# Reading a nanobody interface on CopC

How does a binder hold a surface made of flexible methionines, polar side chains and exposed loop backbone? It has to cover greasy atoms while finding partners for the polar groups it takes out of water. The copper resistance protein CopC from Saccharobesus litoralis poses this problem, here to a nanobody of 115 residues.

Target sequence: MKKLLTLLFTLTITFSALGHAKLEAITPSNNAMLMHSPKELALSFNHAVKAVKVVLKKKKGQVVNFSFKPSKHAQKQFKWALPKLSPAMYEVEWTILGSDGHKIKGSSEFMVH

Starting nanobody: EVQLVESGGGLVQTGDSLRLSCAASGSTSGIYIMAWFRQAPGKQRELVARVKSDGDTYYADFAKVRFTISRDTAKQTVYLQMSSLRPEDTAVYYCAVGVRDTTYWGQGTQVTVSS

Predicted starting complex, target first:
Amino acid sequence: MKKLLTLLFTLTITFSALGHAKLEAITPSNNAMLMHSPKELALSFNHAVKAVKVVLKKKKGQVVNFSFKPSKHAQKQFKWALPKLSPAMYEVEWTILGSDGHKIKGSSEFMVH
Amino acid sequence: EVQLVESGGGLVQTGDSLRLSCAASGSTSGIYIMAWFRQAPGKQRELVARVKSDGDTYYADFAKVRFTISRDTAKQTVYLQMSSLRPEDTAVYYCAVGVRDTTYWGQGTQVTVSS
Repeated sequence: MKKLLTLLFTLTITFSALGHAKLEAITPSNNAMLMHSPKELALSFNHAVKAVKVVLKKKKGQVVNFSFKPSKHAQKQFKWALPKLSPAMYEVEWTILGSDGHKIKGSSEFMVH
Repeated sequence: EVQLVESGGGLVQTGDSLRLSCAASGSTSGIYIMAWFRQAPGKQRELVARVKSDGDTYYADFAKVRFTISRDTAKQTVYLQMSSLRPEDTAVYYCAVGVRDTTYWGQGTQVTVSS
């Protein structure tokens, strides 16, 4: 029992370090209804990843330029300053590359009023 | 803090109408927007409609013709009138309200539309 519990504790710590990449947090949060233009876009992952592509656009078409560059190094946290956003619905799309070589895609939406 | 309670969901047949209600309680004085979202199995949660404190409304394209959002300011309640329901409207419907840059969510009410 002690050895099994010790193994499970050790495996839990190792699993947190070795599992596949997952988004832990995004700012603005999914489906957020914001009164003010957000100052930044941020992504936080449970493991270090490379950000291959991140696009912010208005629904129905215009891409918002925020000077995205693909990351050179894997990291857990990404932040980008945003220009002032007009009232509209927005979509963030991302593609990340995990250390295991898999690409993972995701999307999130928010509204500015 | 705001608490939200949805009601009015249920099982209905294609072509039926259904009215959802969401009552807001707690610190409601700062609510500037009330909204309905829905989440079908295996899909992302999506906006259905929202109404601002000045009465301005917005509807997702799928909702523009068949759904009407309204609010009762005295009751701090938002409604979603759904008509001509289709099986693809089957989802959990969530009430949401905005206070500044904080969004509060209800627990959801199930709507199931059978053939």

Residues are numbered sequentially along each chain, without an antibody numbering scheme. All structures and outcomes come from computation, not experiment. Each trial changes the current lead, the best design so far, and is compared with it.

## Trial 1

Q: Should changing aspartate 101 to tyrosine be avoided?

A: Yes, predicted binding drops sharply. In the binder's CDR3 loop, Asp101 hydrogen-bonds to the backbone of target Met35 and His36, and also bonds to and rests against the His36 side chain. A bulky ring probably cannot reproduce this compact polar fit, and the variant has no reliable modelled placement.

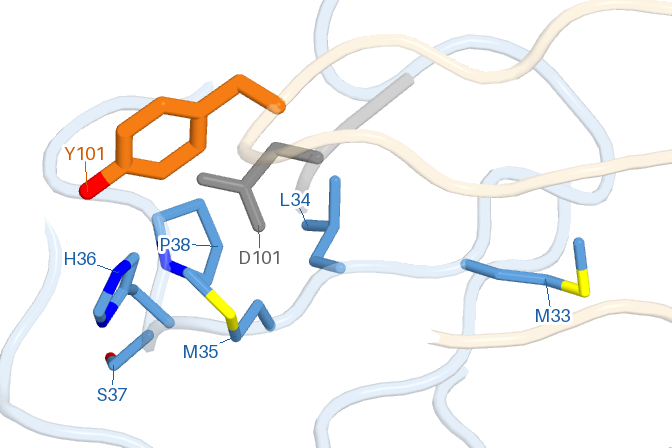
Aspartate 101 to tyrosine near target Met35 and His36, with the old side chain gray, the new one orange and target residues blue. Each close-up shows one of several predicted models, with close polar atoms joined by dashes; the discussion ignores those that don't recur across predictions.

## Trial 2

Q: Where does the glycine 98 to threonine variant land relative to the current lead?

A: Far below it in the predictions. The binder's Gly98, in CDR3, only grazes target Met33, and with threonine the docking becomes uncertain. The position may lack room for a side chain, or need glycine's backbone freedom.

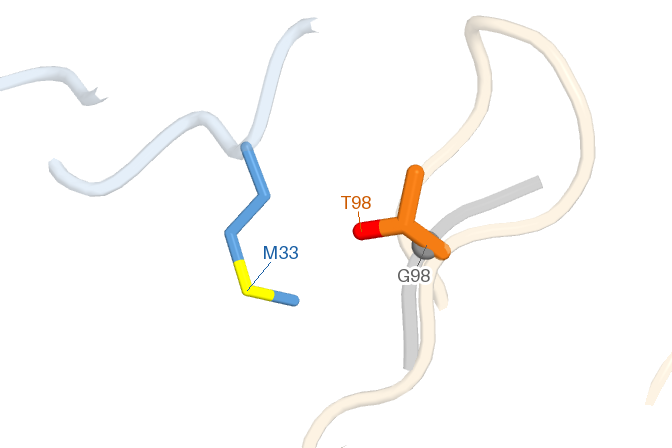
Glycine 98 to threonine, overlaid on the earlier pose beside target Met33.

## Trial 3

Q: Does the nanobody bind worse after changing tyrosine 58 to serine and glycine 98 to phenylalanine?

A: Yes, it is predicted to bind much worse. The binder's Tyr58, in CDR2, lies against target Met89, but the variant gives no trustworthy complex to compare. Crowding at position 98 would fit trial 2, though these changes cannot be separated.

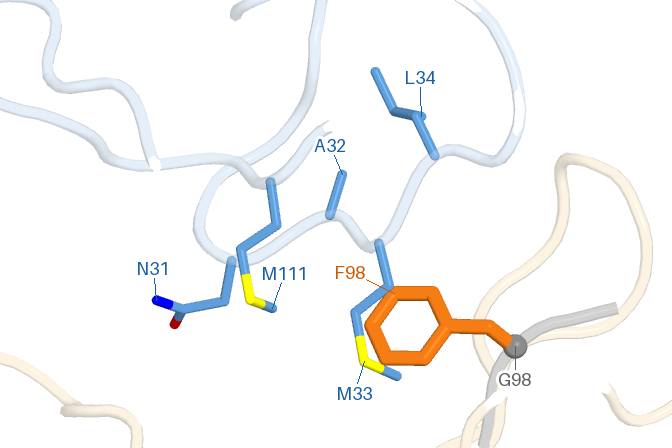
Glycine 98 to phenylalanine, overlaid on the earlier pose near target Met33 and Met111.

## Trial 4

Q: Would you expect changing aspartate 101 to arginine to destabilise the complex?

A: Yes, it is likely to be strongly destabilised, and no dependable binding arrangement emerges. Arginine reverses the charge and donates hydrogen bonds where aspartate accepts them, a plausible mismatch with the target backbone at Met35 and His36.

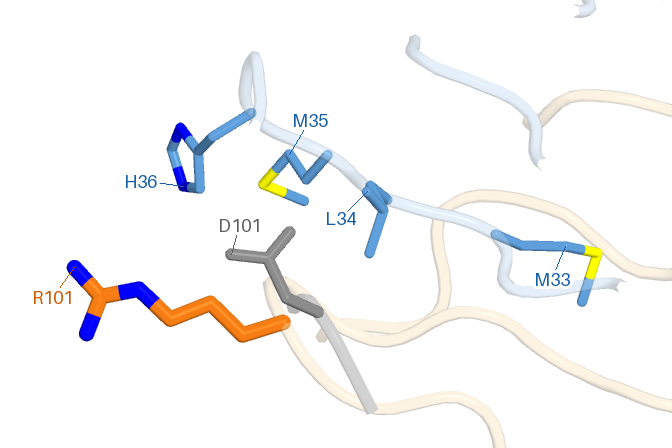
Aspartate 101 to arginine near target Met35 and His36.

## Trial 5

Q: Is it best to avoid changing aspartate 101 to phenylalanine together with threonine 103 to isoleucine?

A: Yes, predicted binding falls steeply, leaving the nanobody's position unresolved. Binder Thr103 hydrogen-bonds to the backbone of target Met33, so both changes replace polar CDR3 partners with side chains that cannot make such bonds. Their separate costs are unknown.

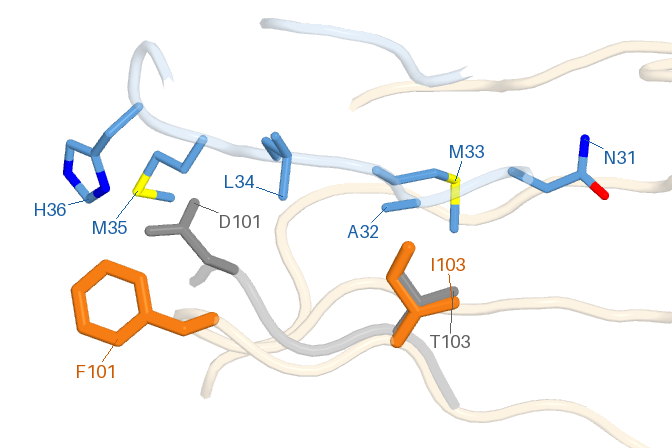
Aspartate 101 to phenylalanine and threonine 103 to isoleucine, overlaid on the earlier pose along target Asn31 to His36.

## Trial 6

Q: Where does changing tyrosine 58 to valine place the design?

A: Above the current lead in predicted binding, so Val58 is carried forward. The tyrosine's contact with target Met89 disappears, and valine makes no lasting contact of its own. The contacts do not explain the gain, but the ring appears dispensable.

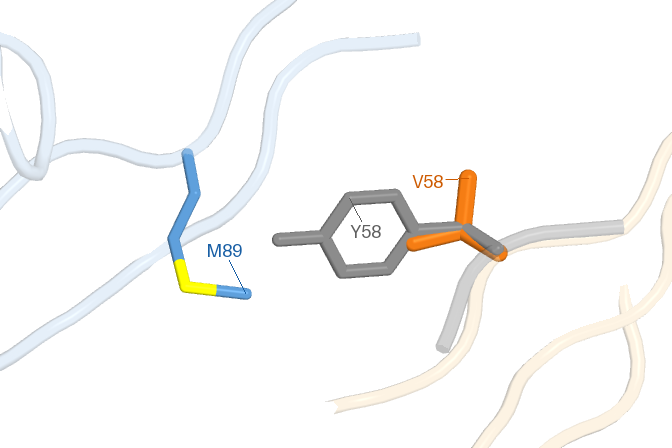
Tyrosine 58 to valine near target Met89.

## Trial 7

Q: Is the nanobody a worse binder after changing threonine 102 to arginine?

A: Yes, it is predicted to bind worse. Neither residue at this CDR3 position touches the target consistently, so the contacts offer no explanation. An indirect effect on binder neighbours Asp101 and Thr103 is possible.

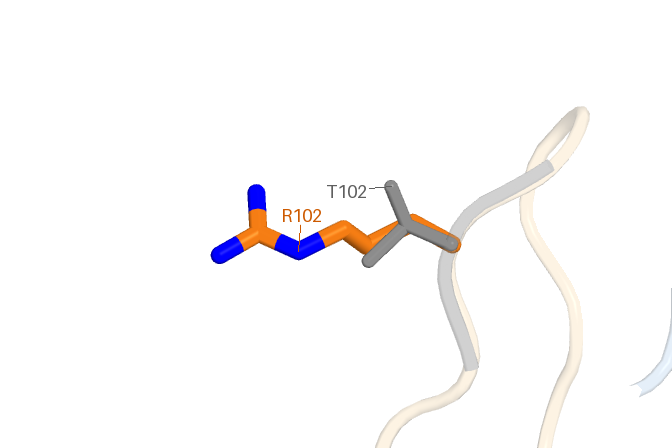
Threonine 102 to arginine, with no target residue close enough to be drawn.

## Trial 8

Q: Would you expect changing glycine 98 to leucine to destabilise the complex?

A: Yes, a large loss of stability is predicted, with no convincing fit to the target. Leucine might seem a natural partner for target Met33, but polar and greasy replacements have now both fared badly, suggesting that space or loop shape governs this position.

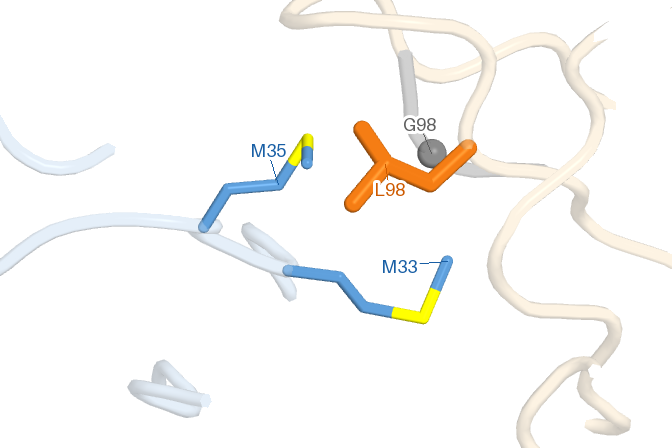
Glycine 98 to leucine near target Met33 and Met35.

## Trial 9

Q: Should changing tyrosine 32 to phenylalanine along with valine 58 to isoleucine be avoided?

A: No, the pair boosts predicted binding, and both changes enter the current lead. In CDR1, binder Tyr32 hydrogen-bonds to the target backbone from Met33 to Met35 and packs against Met35 and His113. Phe32 gives up those bonds, keeps the packing and extends it to Leu34.

Binder Ile58 stays clear of the target, while framework Arg45 gains packing against target Asn31. The ring seems to matter more than its hydroxyl, but neither change can be credited alone.

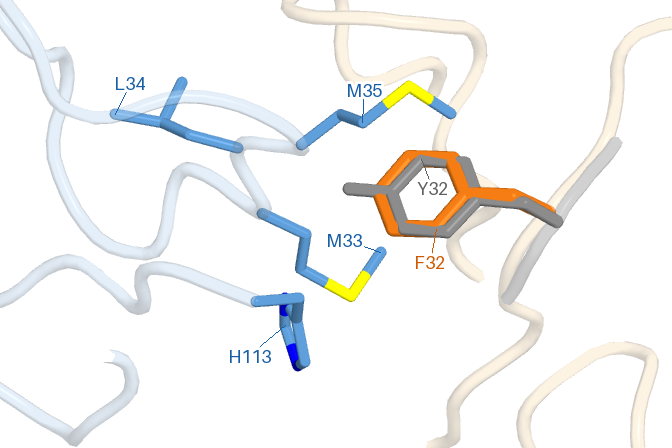
Tyrosine 32 to phenylalanine among target Met33, Leu34, Met35 and His113.

## Trial 10

Q: Where does the alanine 35 to phenylalanine variant land relative to the current lead?

A: Far below it, by prediction. The binder's Ala35, in CDR1, already sits against target Met33. A ring probably overfills that space, which would explain why the complex can no longer be modelled with confidence.

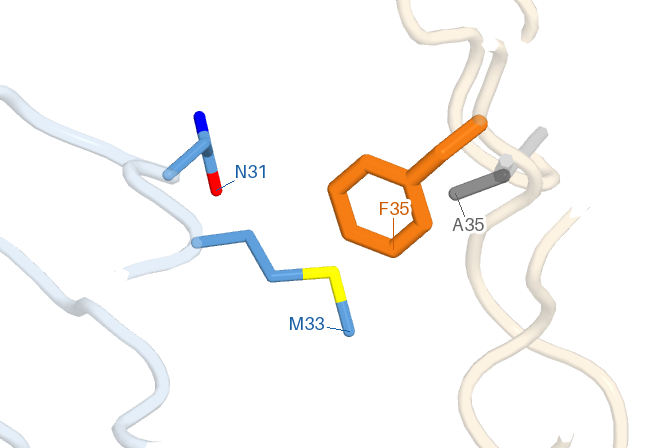
Alanine 35 to phenylalanine near target Asn31 and Met33.

## Trial 11

Q: Does the nanobody bind worse after changing phenylalanine 32 to leucine?

A: Yes, predicted binding is much weaker. Leucine keeps target Met35 but loses Leu34 and His113, and the backbone hydrogen bond between binder Arg100 and target Met35 disappears. Binder Ile33 and Arg50 gain packing on Met35 and His113 respectively, apparently without compensating. Greasiness alone does not seem to replace a broad, flat ring.

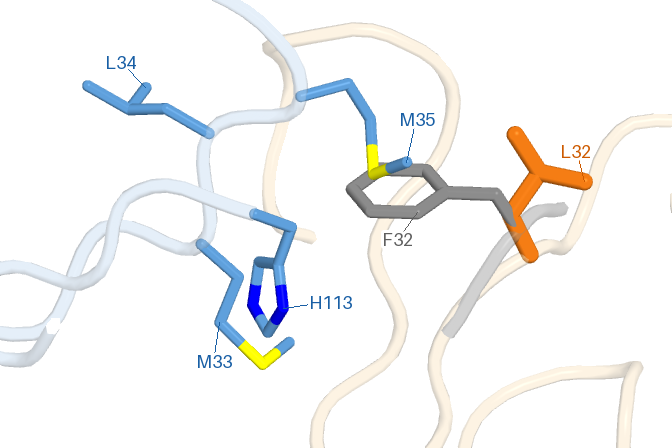
Phenylalanine 32 to leucine among target Met33, Leu34, Met35 and His113.

## Trial 12

Q: Would you expect changing phenylalanine 32 to serine and aspartate 101 to arginine to destabilise the complex?

A: Yes, it is likely to be greatly destabilised. Binder Ser32 touches only target Met35, while Arg101 loses the aspartate's hydrogen bonds and merely brushes target Leu34. Binder Arg100 loses its backbone bond too, although Ile33, Leu47 and Arg50 pick up contacts. Arg101 fared badly alone in trial 4, so the serine's share is unclear.

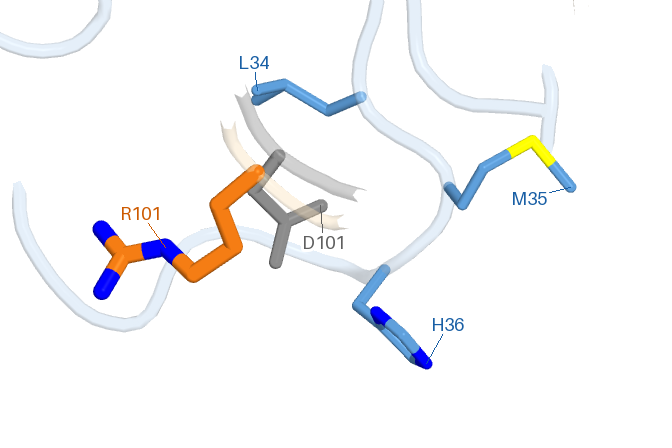
Aspartate 101 to arginine near target Leu34, Met35 and His36.

## Trial 13

Q: Should changing phenylalanine 32 to arginine be avoided?

A: Yes, predicted binding drops, though less than with leucine. Arginine retains only target Met35, and binder Arg100 again loses its backbone bond. Binder Arg50 and Lys52 gain contacts with target His113, and Ile33 with Met35, but these seem not to make up for the ring.

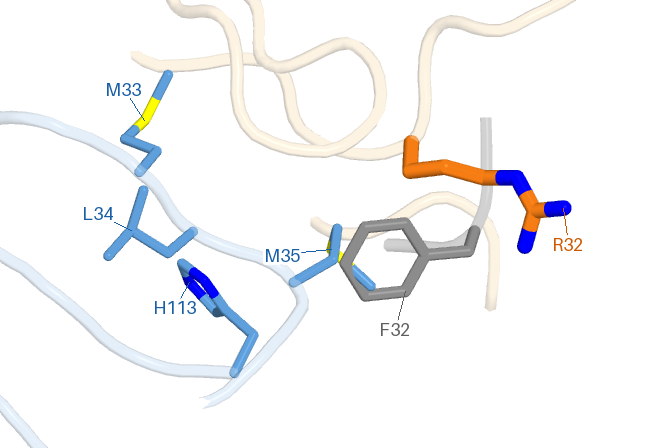
Phenylalanine 32 to arginine among target Met33, Leu34, Met35 and His113.

## Trial 14

Q: Where does changing phenylalanine 32 to methionine place the design?

A: Below the current lead in predicted binding. Methionine also holds only target Met35, and binder Ile33 and Arg50 again gain contacts. Every non-aromatic replacement has lost the bond from binder Arg100 to target Met35, suggesting that the ring helps align CDR3 with the target loop.

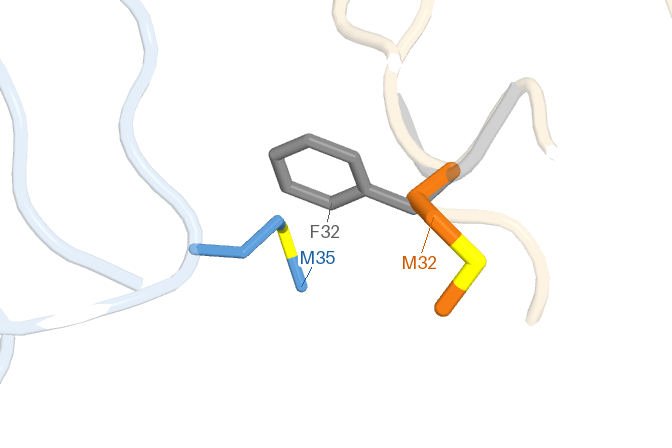
Phenylalanine 32 to methionine beside target Met35, with the old binder overlaid on the new pose.

## Trial 15

Q: Is the nanobody a worse binder after changing aspartate 101 to proline?

A: Yes, it is predicted to bind far worse, with no credible docked structure. Proline is compact, so bulk is probably not the whole problem here. Like the other replacements, it lacks the carboxylate that suits target Met35 and His36, and it may also distort CDR3.

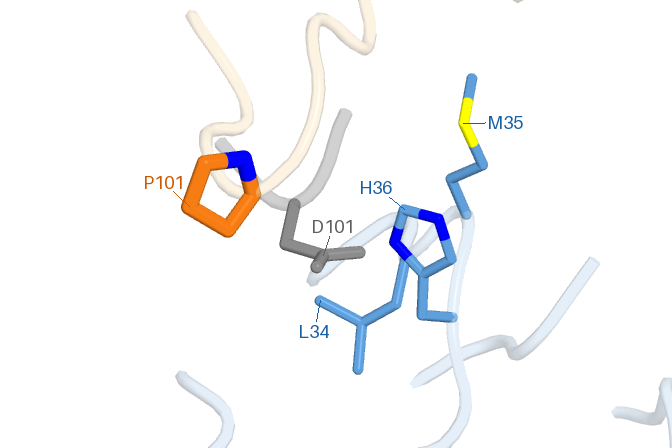
Aspartate 101 to proline, overlaid on the earlier pose near target Leu34, Met35 and His36.

## Trial 16

Q: Would you expect changing isoleucine 33 to valine to destabilise the complex?

A: No, the complex is likely stabilised, and this variant becomes the current lead. In CDR1, binder Val33 keeps the isoleucine's contact with target Met33 but releases His113. From CDR2, binder Arg50 now hydrogen-bonds to that histidine and Lys52 packs against it. Trimming one carbon may give them better access.

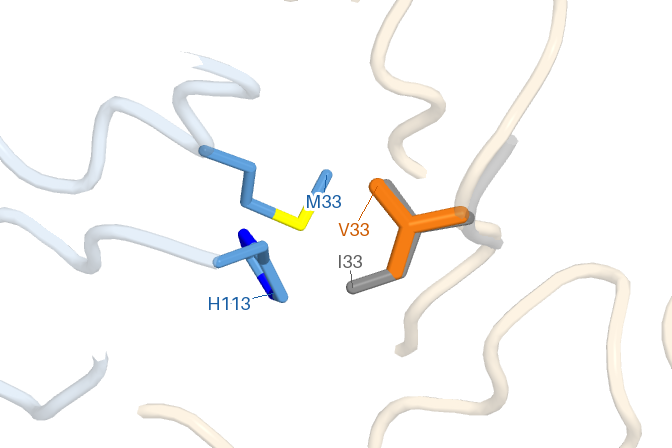
Isoleucine 33 to valine near target Met33 and His113.

## Trial 17

Q: Should changing arginine 50 to serine be avoided?

A: Yes, predicted binding weakens. Binder Arg50 lies against target Met111 and hydrogen-bonds to His113, whereas serine scarcely reaches Met111 and loses the bond. Arginine probably suits this mixed surface because it combines a long carbon stem with a polar tip.

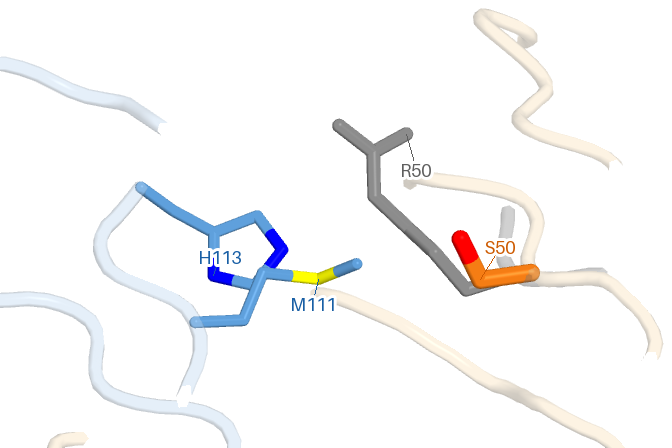
Arginine 50 to serine near target Met111 and His113.

## The resulting design

The best design is the one from trial 16, carrying Phe32, Val33 and Ile58. It is predicted to bind far better than the start, with a confidently modelled interface.

Final nanobody: EVQLVESGGGLVQTGDSLRLSCAASGSTSGIFVMAWFRQAPGKQRELVARVKSDGDTIYADFAKVRFTISRDTAKQTVYLQMSSLRPEDTAVYYCAVGVRDTTYWGQGTQVTVSS

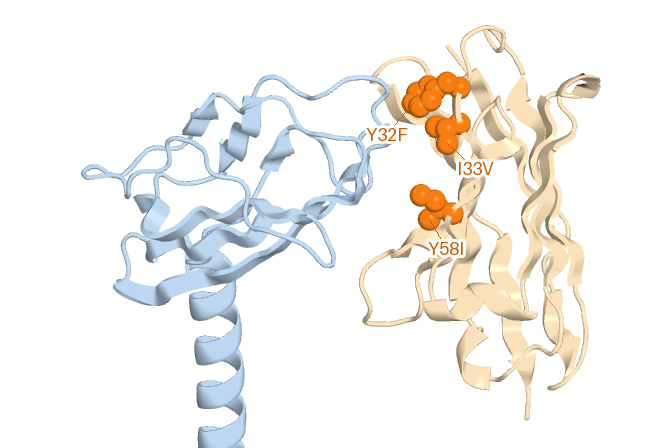
The whole final complex, with the target pale blue, the binder pale orange and side chains that differ from the start as orange spheres.

## What this target wants

The predictions favor polar partners for the target loop from Met33 to His36. Binder Asp101 appears central, supported by Thr103 and the backbone of Arg100. Beside them, position 32 does best with an aromatic ring spanning target Leu34, Met35 and His113.

Around target Met33, the predictions favor small binder residues: Val33, Ala35 and Gly98. Target Met111 and His113 suit the long, polar-tipped Arg50, with Lys52 alongside. Binder position 58 does well with valine or isoleucine and needs no direct contact.

The binder's framework also contributes, although no trial changes it. Phe37, Arg45 and Trp105 gather around target Asn31, Leu47 meets target Met89, and Asp61 forms a salt bridge with target Lys60.

The predictions argue against replacing the binder's Asp101, adding bulk at 35 or 98, removing the ring at 32, shortening Arg50 to serine, or placing arginine at 102.